Biochemist: Which surface does this nanobody cover on its target, a SixA phosphatase family protein from Flavihumibacter?

The target is: MRQFFPFLILLSILSITSCTQKYFIVRHAEKAQPSDGIVMNTPNDPPLSAAGNQRALALKERLSAEKIDAIFSTNTVRTLSTAAGVAADKKLEVQQYAKVDSSLITKLRSQKGNVLIVGHSNTVDDLVNGLMGKEEFKDLPDTAYDNLFIVLVKGKRLTFLREKFGQPSQ

The starting nanobody is: EVQLVESGGGLVQPGRSLTLSCAASGFTFEDRLVGWYRQAPGKQRELVAAIILVVTRYADSVKGRFTISRDNAKNSIYLQMNSLRPEDTALYYCAARSQATGKAYWGQGTQVTVSS

Modelled complex:
């Protein structure tokens, strides 16, 4: 009879200590186009358009109440610009990565707390699928900038969510 | 009138250092995308280094050798160029970009020539 009370208390404590870790994954915001008229384009490293800067601001606002503990981005003006408002708001350095491979996925899984990752239309699926350990989706259309992908980790349970943020994109 | 004025270019030997400066009038560098671009003869203009709020971006060819900085009190940005190579020879431009409109502002450029 004495062992039942300690076991129940231990089970309750274990339930209370279970926390949800969040990975927030986005494509870079809208980039400047040669057709934008006032945009000076640089080869292979375009900046954000005016709409892209508004989307980067919307990302910062969407994550303002979230505890973000790490930020990852590729080394381009458009991806770094997408992350910069969150980095300034959370007082975090942006950690840079080159490609989505098993080494990056392992590093992301080793993070403690919530993580923002900024990638590209052809890599955000690899980020989500790598973290989920299965194929959730394949490639993002070149015009889709308003998707926020969320991977939730609670114990051994993985959950994939897909939200929209900011102004609708095409 | 918006003006960006570069200075500090010149002729230097390989392995030496230069510091470029860019002063702005008619607007502020604070809270804008600001940076240094370069164009060698017969080549397209390329990004060298940029400041995006609290984040810096360097071209791979200059990473570890060049450092961009901003002094908001002097409304200026700088490019410290160490271990210069002949392939760094170019006309260097200071640039700033409005986040609200996407409009870009350019200086006239300062020549850097790295030659034996």
């Amino acid at each position: 009879m004495r062992q039942f009370f300690p076991f129940l208390i231990l089970l309750s404590i274990l339930s209370i200590t279970s926390c949800t870790q969040k990975y927030f994954i986005v494509r870079h915001a809208e980039k400047a186009q040669p057709s934008d008229g006032i945009v000076m384009n640089t080869p292979n490293d375009p900046p954000l358009s005016a709409a892209g800067n508004q989307r980067a601001l919307a990302l910062k606002e969407r994550l303002s109440a979230e505890k973000i503990d790490a930020i990852f981005s590729t080394n381009t003006v458009r991806t770094l610009s997408t992350a910069a408002g969150v980095a300034a708001d959370k007082k975090l350095e942006v950690q840079q990565y080159a490609k989505v491979d098993s080494s990056l996925i392992t590093k992301l899984r080793s993070q403690k707390g919530n993580v923002l990752i900024v990638g590209h239309s052809n890599t955000v699926d690899d980020l989500v699928n790598g973290l989920m350990g299965k194929e959730e989706f394949k490639d993002l259309p070149d015009t889709a900038y308003d998707n926020l992908f969320i991977v939730l980790v609670k114990g051994k349970r993985l959950t994939f969510l897909r939200e929209k943020f900011g102004q609708p994109s095409q | 009138e918006v003006q960006l004025v570069e200075s500090g270019g010149g002729l230097v030997q390989p392995g030496r250092s230069l510091t470029l400066s860019c002063a702005a009038s008619g607007f502020t560098f604070e809270d804008r995308l600001v940076g240094w671009y370069r164009q060698a003869p017969g080549k397209q203009r390329e990004l060298v280094a940029a400041i995006i709020l609290v984040v810096t971006r360097y071209a791979d060819s200059v990473k570890g050798r060049f450092t961009i900085s901003r002094d908001n009190a002097k409304n200026s940005i700088y490019l410290q160029m160490n271990s210069l190579r002949p392939e760094d020879t170019a006309l260097y431009y200071c640039a700033a970009r409005s986040q609200a409109t996407g409009k870009a502002y350019w200086g006239q450029g300062t020549q850097v020539t790295v030659s034996s």

Structural biologist: A largely nonpolar helical face, from target V77 to A88, and the loops beside it. CDR2 lies along the helix, while CDR3 reaches target P47 and N53. Numbering is sequential along each chain, not by an antibody scheme. All structures and binding effects here are computed rather than measured, and may be mistaken.

Biochemist: The first step is V54->I, where valine rests against target A87 and A88. Does the variant hold on as well as before?

Structural biologist: Yes, about as well, by prediction. Isoleucine meets the same alanines, so its extra carbon seems to add little. The starting design remains the current lead.

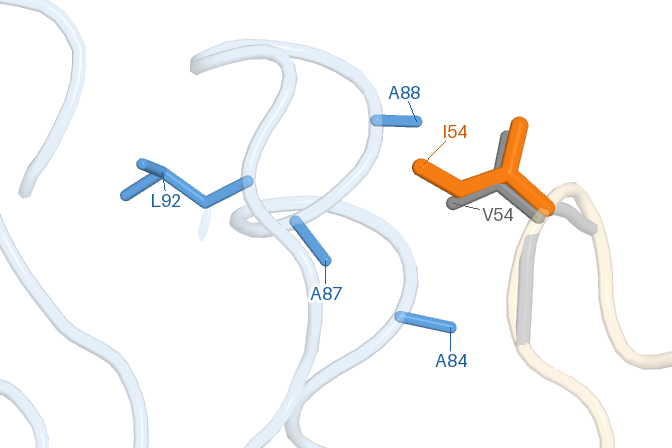
V54->I beside target A84, A87, A88 and L92, with the old side chain gray, the new one orange and target residues blue. Here and below, any dashes link polar atoms that lie close in one sampled model; a bond that most other predictions lack is treated as absent in the text.

Biochemist: Binder Y58 hydrogen-bonds to target N75 through its backbone. Does Y58->N weaken or strengthen binding?

Structural biologist: Neither; predicted binding is steady. Asparagine keeps that backbone bond, which probably doesn't depend on the ring. The edit isn't kept.

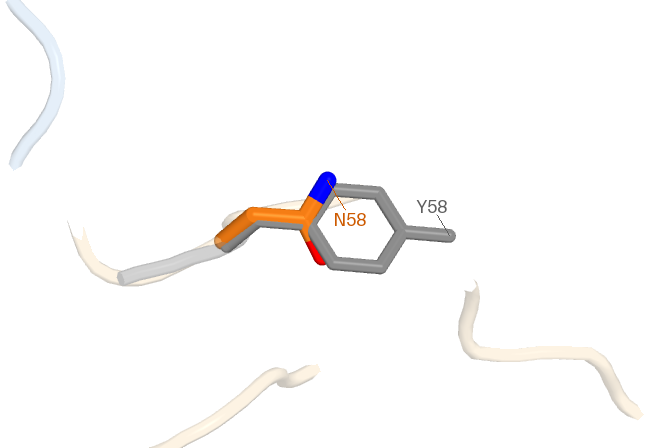
Y58->N, with no target residue near enough to draw.

Biochemist: In CDR3, R97 touches target P47, and Q99 lies against target N53 with a backbone hydrogen bond. Would R97->Y with Q99->T disrupt binding?

Structural biologist: No, the pair enhances predicted binding and gives us the current lead. Tyrosine contacts target M40 and P47 and hydrogen-bonds to the backbone of L48, while threonine preserves both N53 interactions. The added contacts may help, but neither edit can take the credit alone.

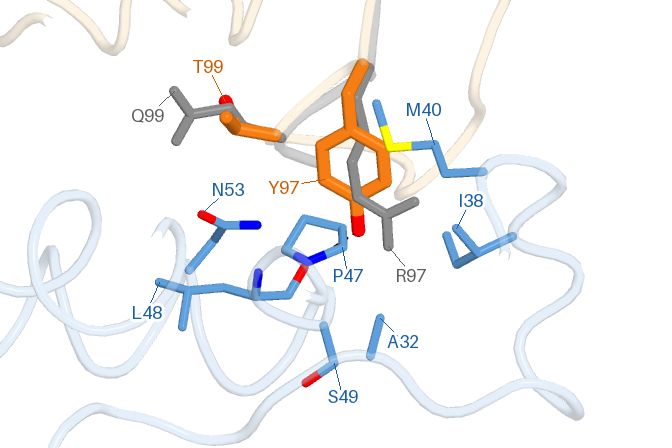
R97->Y and Q99->T near target M40, P47, L48 and N53.

Biochemist: Next come I52->N, R57->Y and T99->S. Binder I52 touches target V77 and S81, and T99 meets target N53. Binder R57 forms a salt bridge with target D45, bonds to the N75 backbone and lies along N75, T76 and L80. Does this variant hold on as well?

Structural biologist: No, it is predicted to hold on far less well, and is dropped. It has no reliable placement from which to read contacts. A polar asparagine facing the nonpolar helix is one plausible cause.

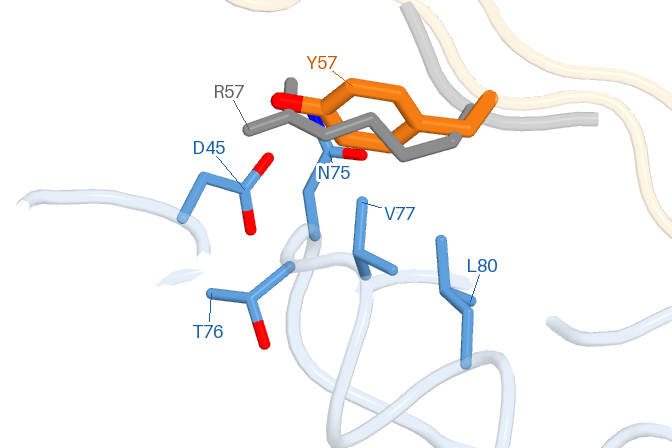
R57->Y laid onto the earlier design's pose, near target D45, N75 and L80.

Biochemist: Starting from those same contacts, do I52->L, R57->L and T99->V weaken or strengthen binding?

Structural biologist: Neither, in the prediction, so the current lead stays. Binder L52 meets target S81 and A84, L57 covers target N75 through V77 and L80, and V99 touches target N53 without the hydrogen bond. Nonpolar packing may offset the lost salt bridge.

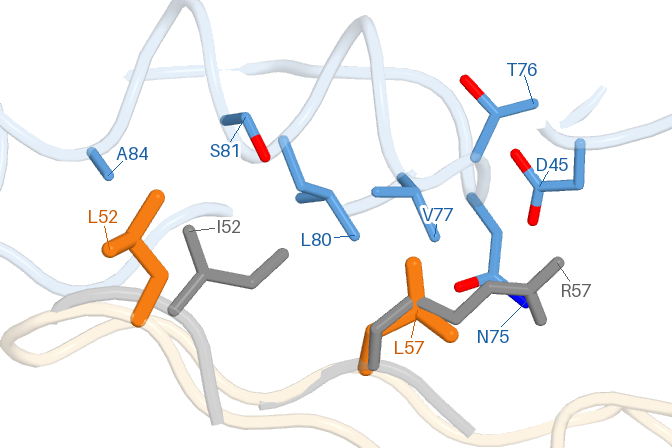
R57->L and I52->L among target D45, V77, L80, S81 and A84.

Biochemist: Would Y97->I, T99->A and G102->W disrupt binding? The tyrosine engages target M40, P47 and L48, the threonine engages N53, and the glycine has no steady partner.

Structural biologist: No, modelled binding looks undisturbed. Isoleucine loses the bond to target L48 and alanine only grazes N53, but tryptophan spreads over P47 through A50 and N53. Gains and losses may cancel, and none of these edits is kept.

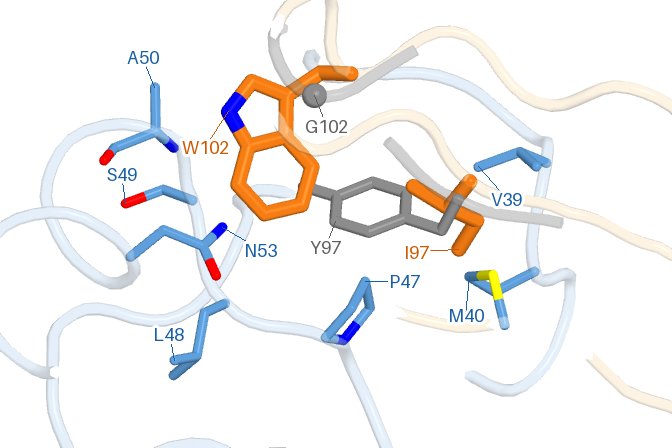
Y97->I and G102->W near target M40, P47, L48, A50 and N53.

Biochemist: Binder L53 touches target A84, and G102 has no regular contact. With L53->W and G102->F, does the nanobody hold on as well?

Structural biologist: No, its computed hold is weaker, so the current lead stands. Tryptophan reaches target K60, A84, G85 and A88, and phenylalanine meets A50. These extra contacts don't explain the decline, though the bulky rings may fit awkwardly.

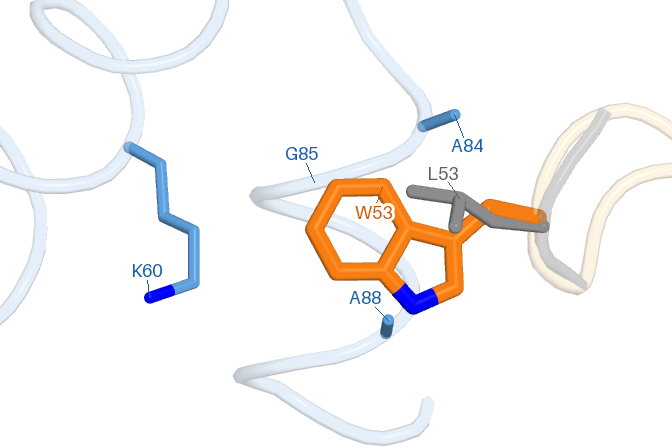
L53->W against target K60, A84, G85 and A88.

Biochemist: Do L53->V, R57->Y and A95->Y weaken or strengthen binding? The leucine touches target A84, the arginine pairs with D45, and the alanine brushes M40.

Structural biologist: Neither; it's predicted to be steady, and nothing carries forward. Valine still meets target A84, Y57 covers target N75 through V77 and L80, and Y95 skims target P47. Tyrosine at 57 thus looks tolerable, shifting suspicion for the earlier collapse toward I52->N or T99->S.

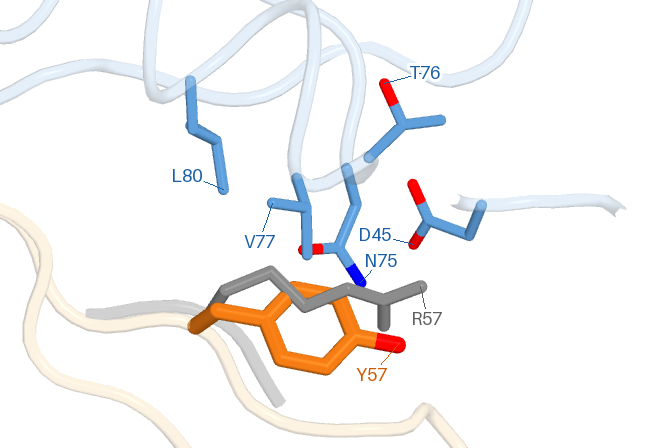
R57->Y beside target D45, N75, T76, V77 and L80.

Biochemist: Binder V55 nestles among target L80, A84 and V94. Would V55->M disrupt binding?

Structural biologist: Yes, predicted binding is badly disrupted, so valine stays. Methionine touches the same residues, but binder V54 loses target A87 and A88, and binder D60 loses its hydrogen bond to target N75. The longer, unbranched chain probably fits poorly and displaces its neighbours.

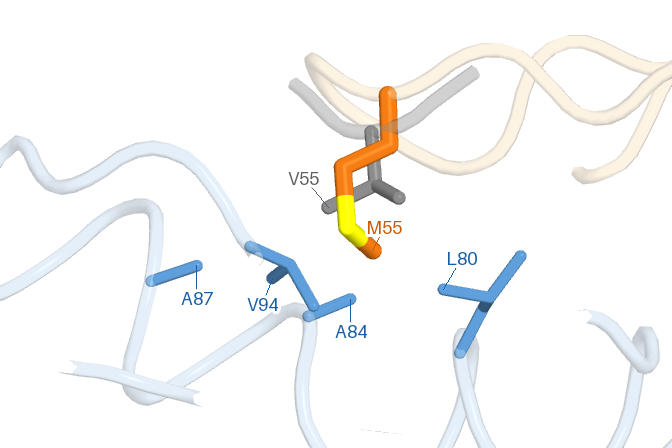
V55->M among target L80, A84, A87 and V94.

Biochemist: The next step combines T56->Q and R57->N. The threonine grazes target L80 and Q96, while the arginine spans D45, N75, T76 and L80. Does it hold on as well?

Structural biologist: No, it's expected to hold less well, and is set aside. Glutamine only brushes target Q96. Asparagine bonds to target N75 and touches L80, but seems too short to replace the salt bridge with broad packing.

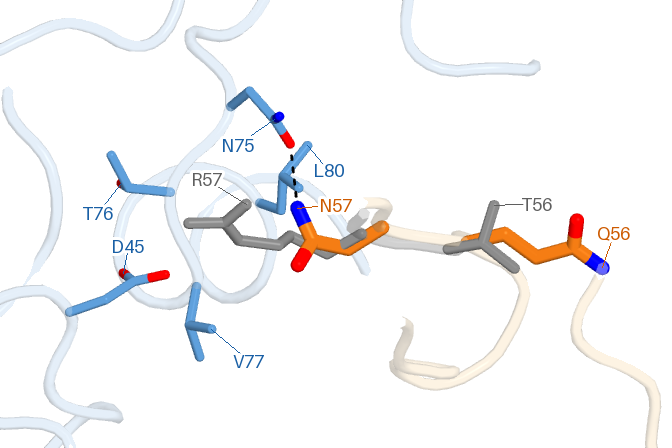
R57->N and T56->Q near target D45, N75, T76 and L80.

Biochemist: Do V55->I and R57->Y weaken or strengthen binding? Again, valine sits among target L80, A84 and V94, and arginine pairs with D45.

Structural biologist: Neither, as modelled, leaving the current lead unchanged. Isoleucine keeps valine's partners, and tyrosine hydrogen-bonds to target D45 while touching N75 and L80. Isoleucine branches near the backbone like valine, which may be why it fits where methionine doesn't.

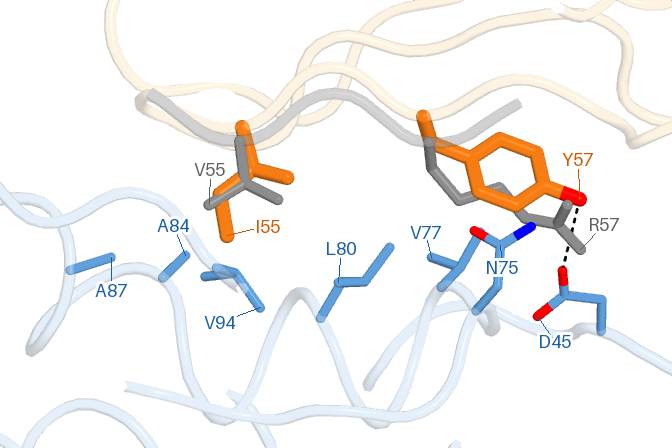
R57->Y and V55->I near target D45, N75, L80, A84 and V94.

Biochemist: Would L33->G with Y58->G disrupt binding? The CDR1 leucine lightly touches target M40, P47, V77 and S81, and the tyrosine has its backbone bond to N75.

Structural biologist: Yes, severely, by prediction, so both are dropped. Binder G58 keeps its bond, but G33 has no steady contact, and Y97 loses its bond to target L48. The leucine may support surrounding side chains, or two glycines may loosen the backbone.

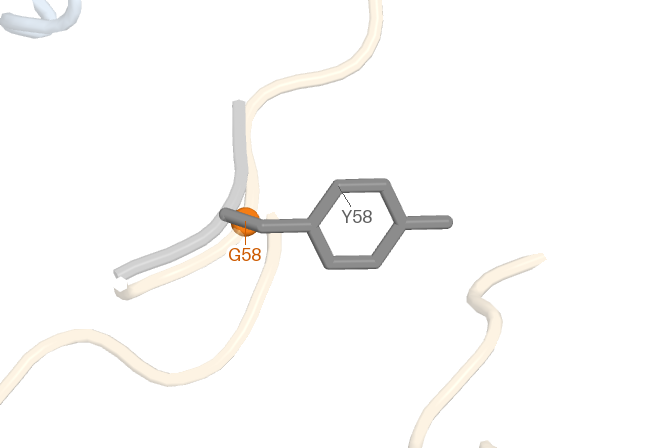
Y58->G, with no target residue within drawing distance.

Biochemist: Now take V54->I, Y97->F and A104->G. The valine touches target A87 and A88, the tyrosine engages M40, P47 and L48, and the alanine skims V39 and M40. Does this variant hold on as well?

Structural biologist: Yes, and even better in the prediction, so it becomes the current lead. Isoleucine keeps both alanines, phenylalanine meets target T42 and P47 without the L48 bond, and glycine grazes I38. Binder framework residues Q44 and R45 pick up target N44 and N41, respectively. The nanobody may settle differently, but no single edit is isolated, and V54->I alone was neutral earlier.

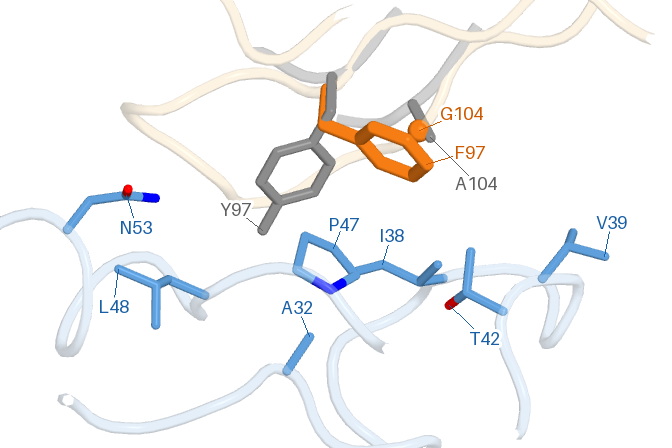
Y97->F and A104->G near target I38, V39, T42 and P47.

Biochemist: With that phenylalanine against target T42 and P47, does F97->R weaken or strengthen binding?

Structural biologist: It strengthens predicted binding and joins the current lead. Arginine lies against target M40 and P47 and hydrogen-bonds to the backbones of D36 and V39, which phenylalanine's ring cannot do. The starting arginine lacked those bonds, so the intervening edits may help it reach this loop.

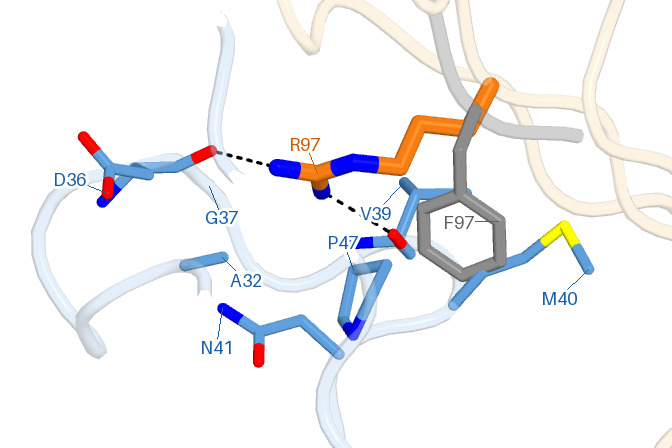
F97->R beside target D36, V39, M40 and P47.

Biochemist: Binder R57 still pairs with target D45 and lies along N75, T76 and L80. Would R57->K disrupt binding?

Structural biologist: No, computed binding looks undisturbed. Lysine keeps the salt bridge and packing and adds target V77, so one long, positive side chain apparently substitutes for another. Arginine stays.

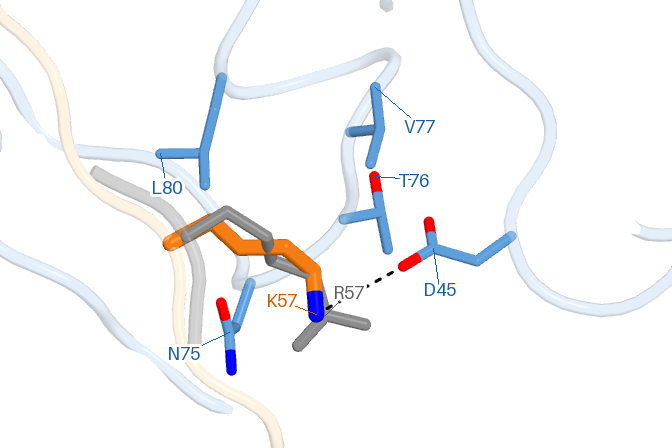
R57->K near target D45, N75, T76, V77 and L80.

Biochemist: Binder I52 now covers target V77, L80, S81 and A84, and binder L53 also touches A84. With I52->T and L53->K, does the nanobody hold on as well?

Structural biologist: No, its predicted hold is far weaker, and the pair is dropped. No dependable binding arrangement emerges. Polar and charged groups are probably costly to bury against this helix, though either edit could be responsible.

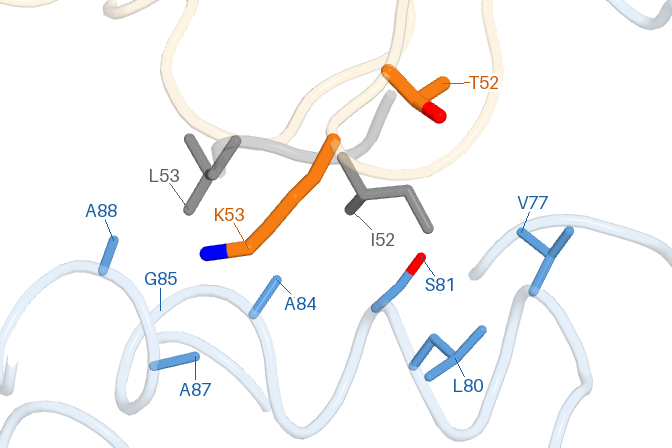
I52->T and L53->K with target V77, L80, S81, A84 and A88.

Biochemist: Which design comes out best overall?

Structural biologist: The one carrying V54->I, Q99->T and A104->G, with arginine back at 97. It is predicted to be far better than the start, with a confidently modelled interface.

Its sequence is: EVQLVESGGGLVQPGRSLTLSCAASGFTFEDRLVGWYRQAPGKQRELVAAIILIVTRYADSVKGRFTISRDNAKNSIYLQMNSLRPEDTALYYCAARSTATGKGYWGQGTQVTVSS

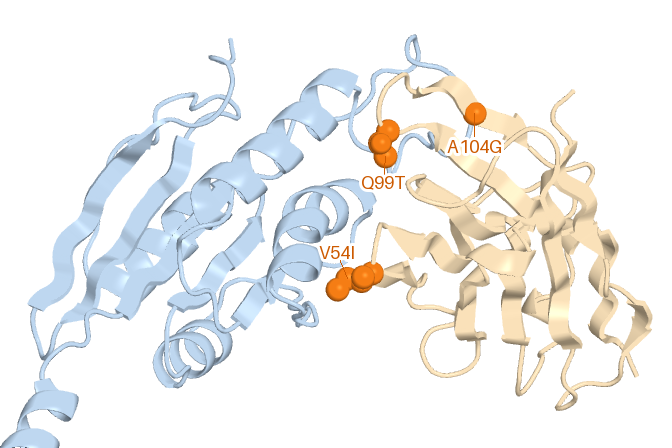
The final complex, with the target pale blue, the binder pale orange and side chains that differ from the start as orange spheres.

Biochemist: So what does this target want from a binder?

Structural biologist: The predictions favor medium-sized nonpolar side chains at binder positions 52 to 55, against the target helix, with valine or isoleucine at 55. Binder 57 suits arginine or lysine paired with target D45, though leucine and tyrosine are tolerated in combinations. Binder 58 and 99 hydrogen-bond through the backbone to target N75 and N53. In CDR3, the favored combination is T99, G104 and an arginine at 97 that reaches the target loop's backbone.

The predictions argue against methionine at binder 55. With less certainty, because the edits came in groups, they also disfavor polar residues at 52 and 53, asparagine at 57, glycines at 33 and 58, and large rings at 53 and 102 together.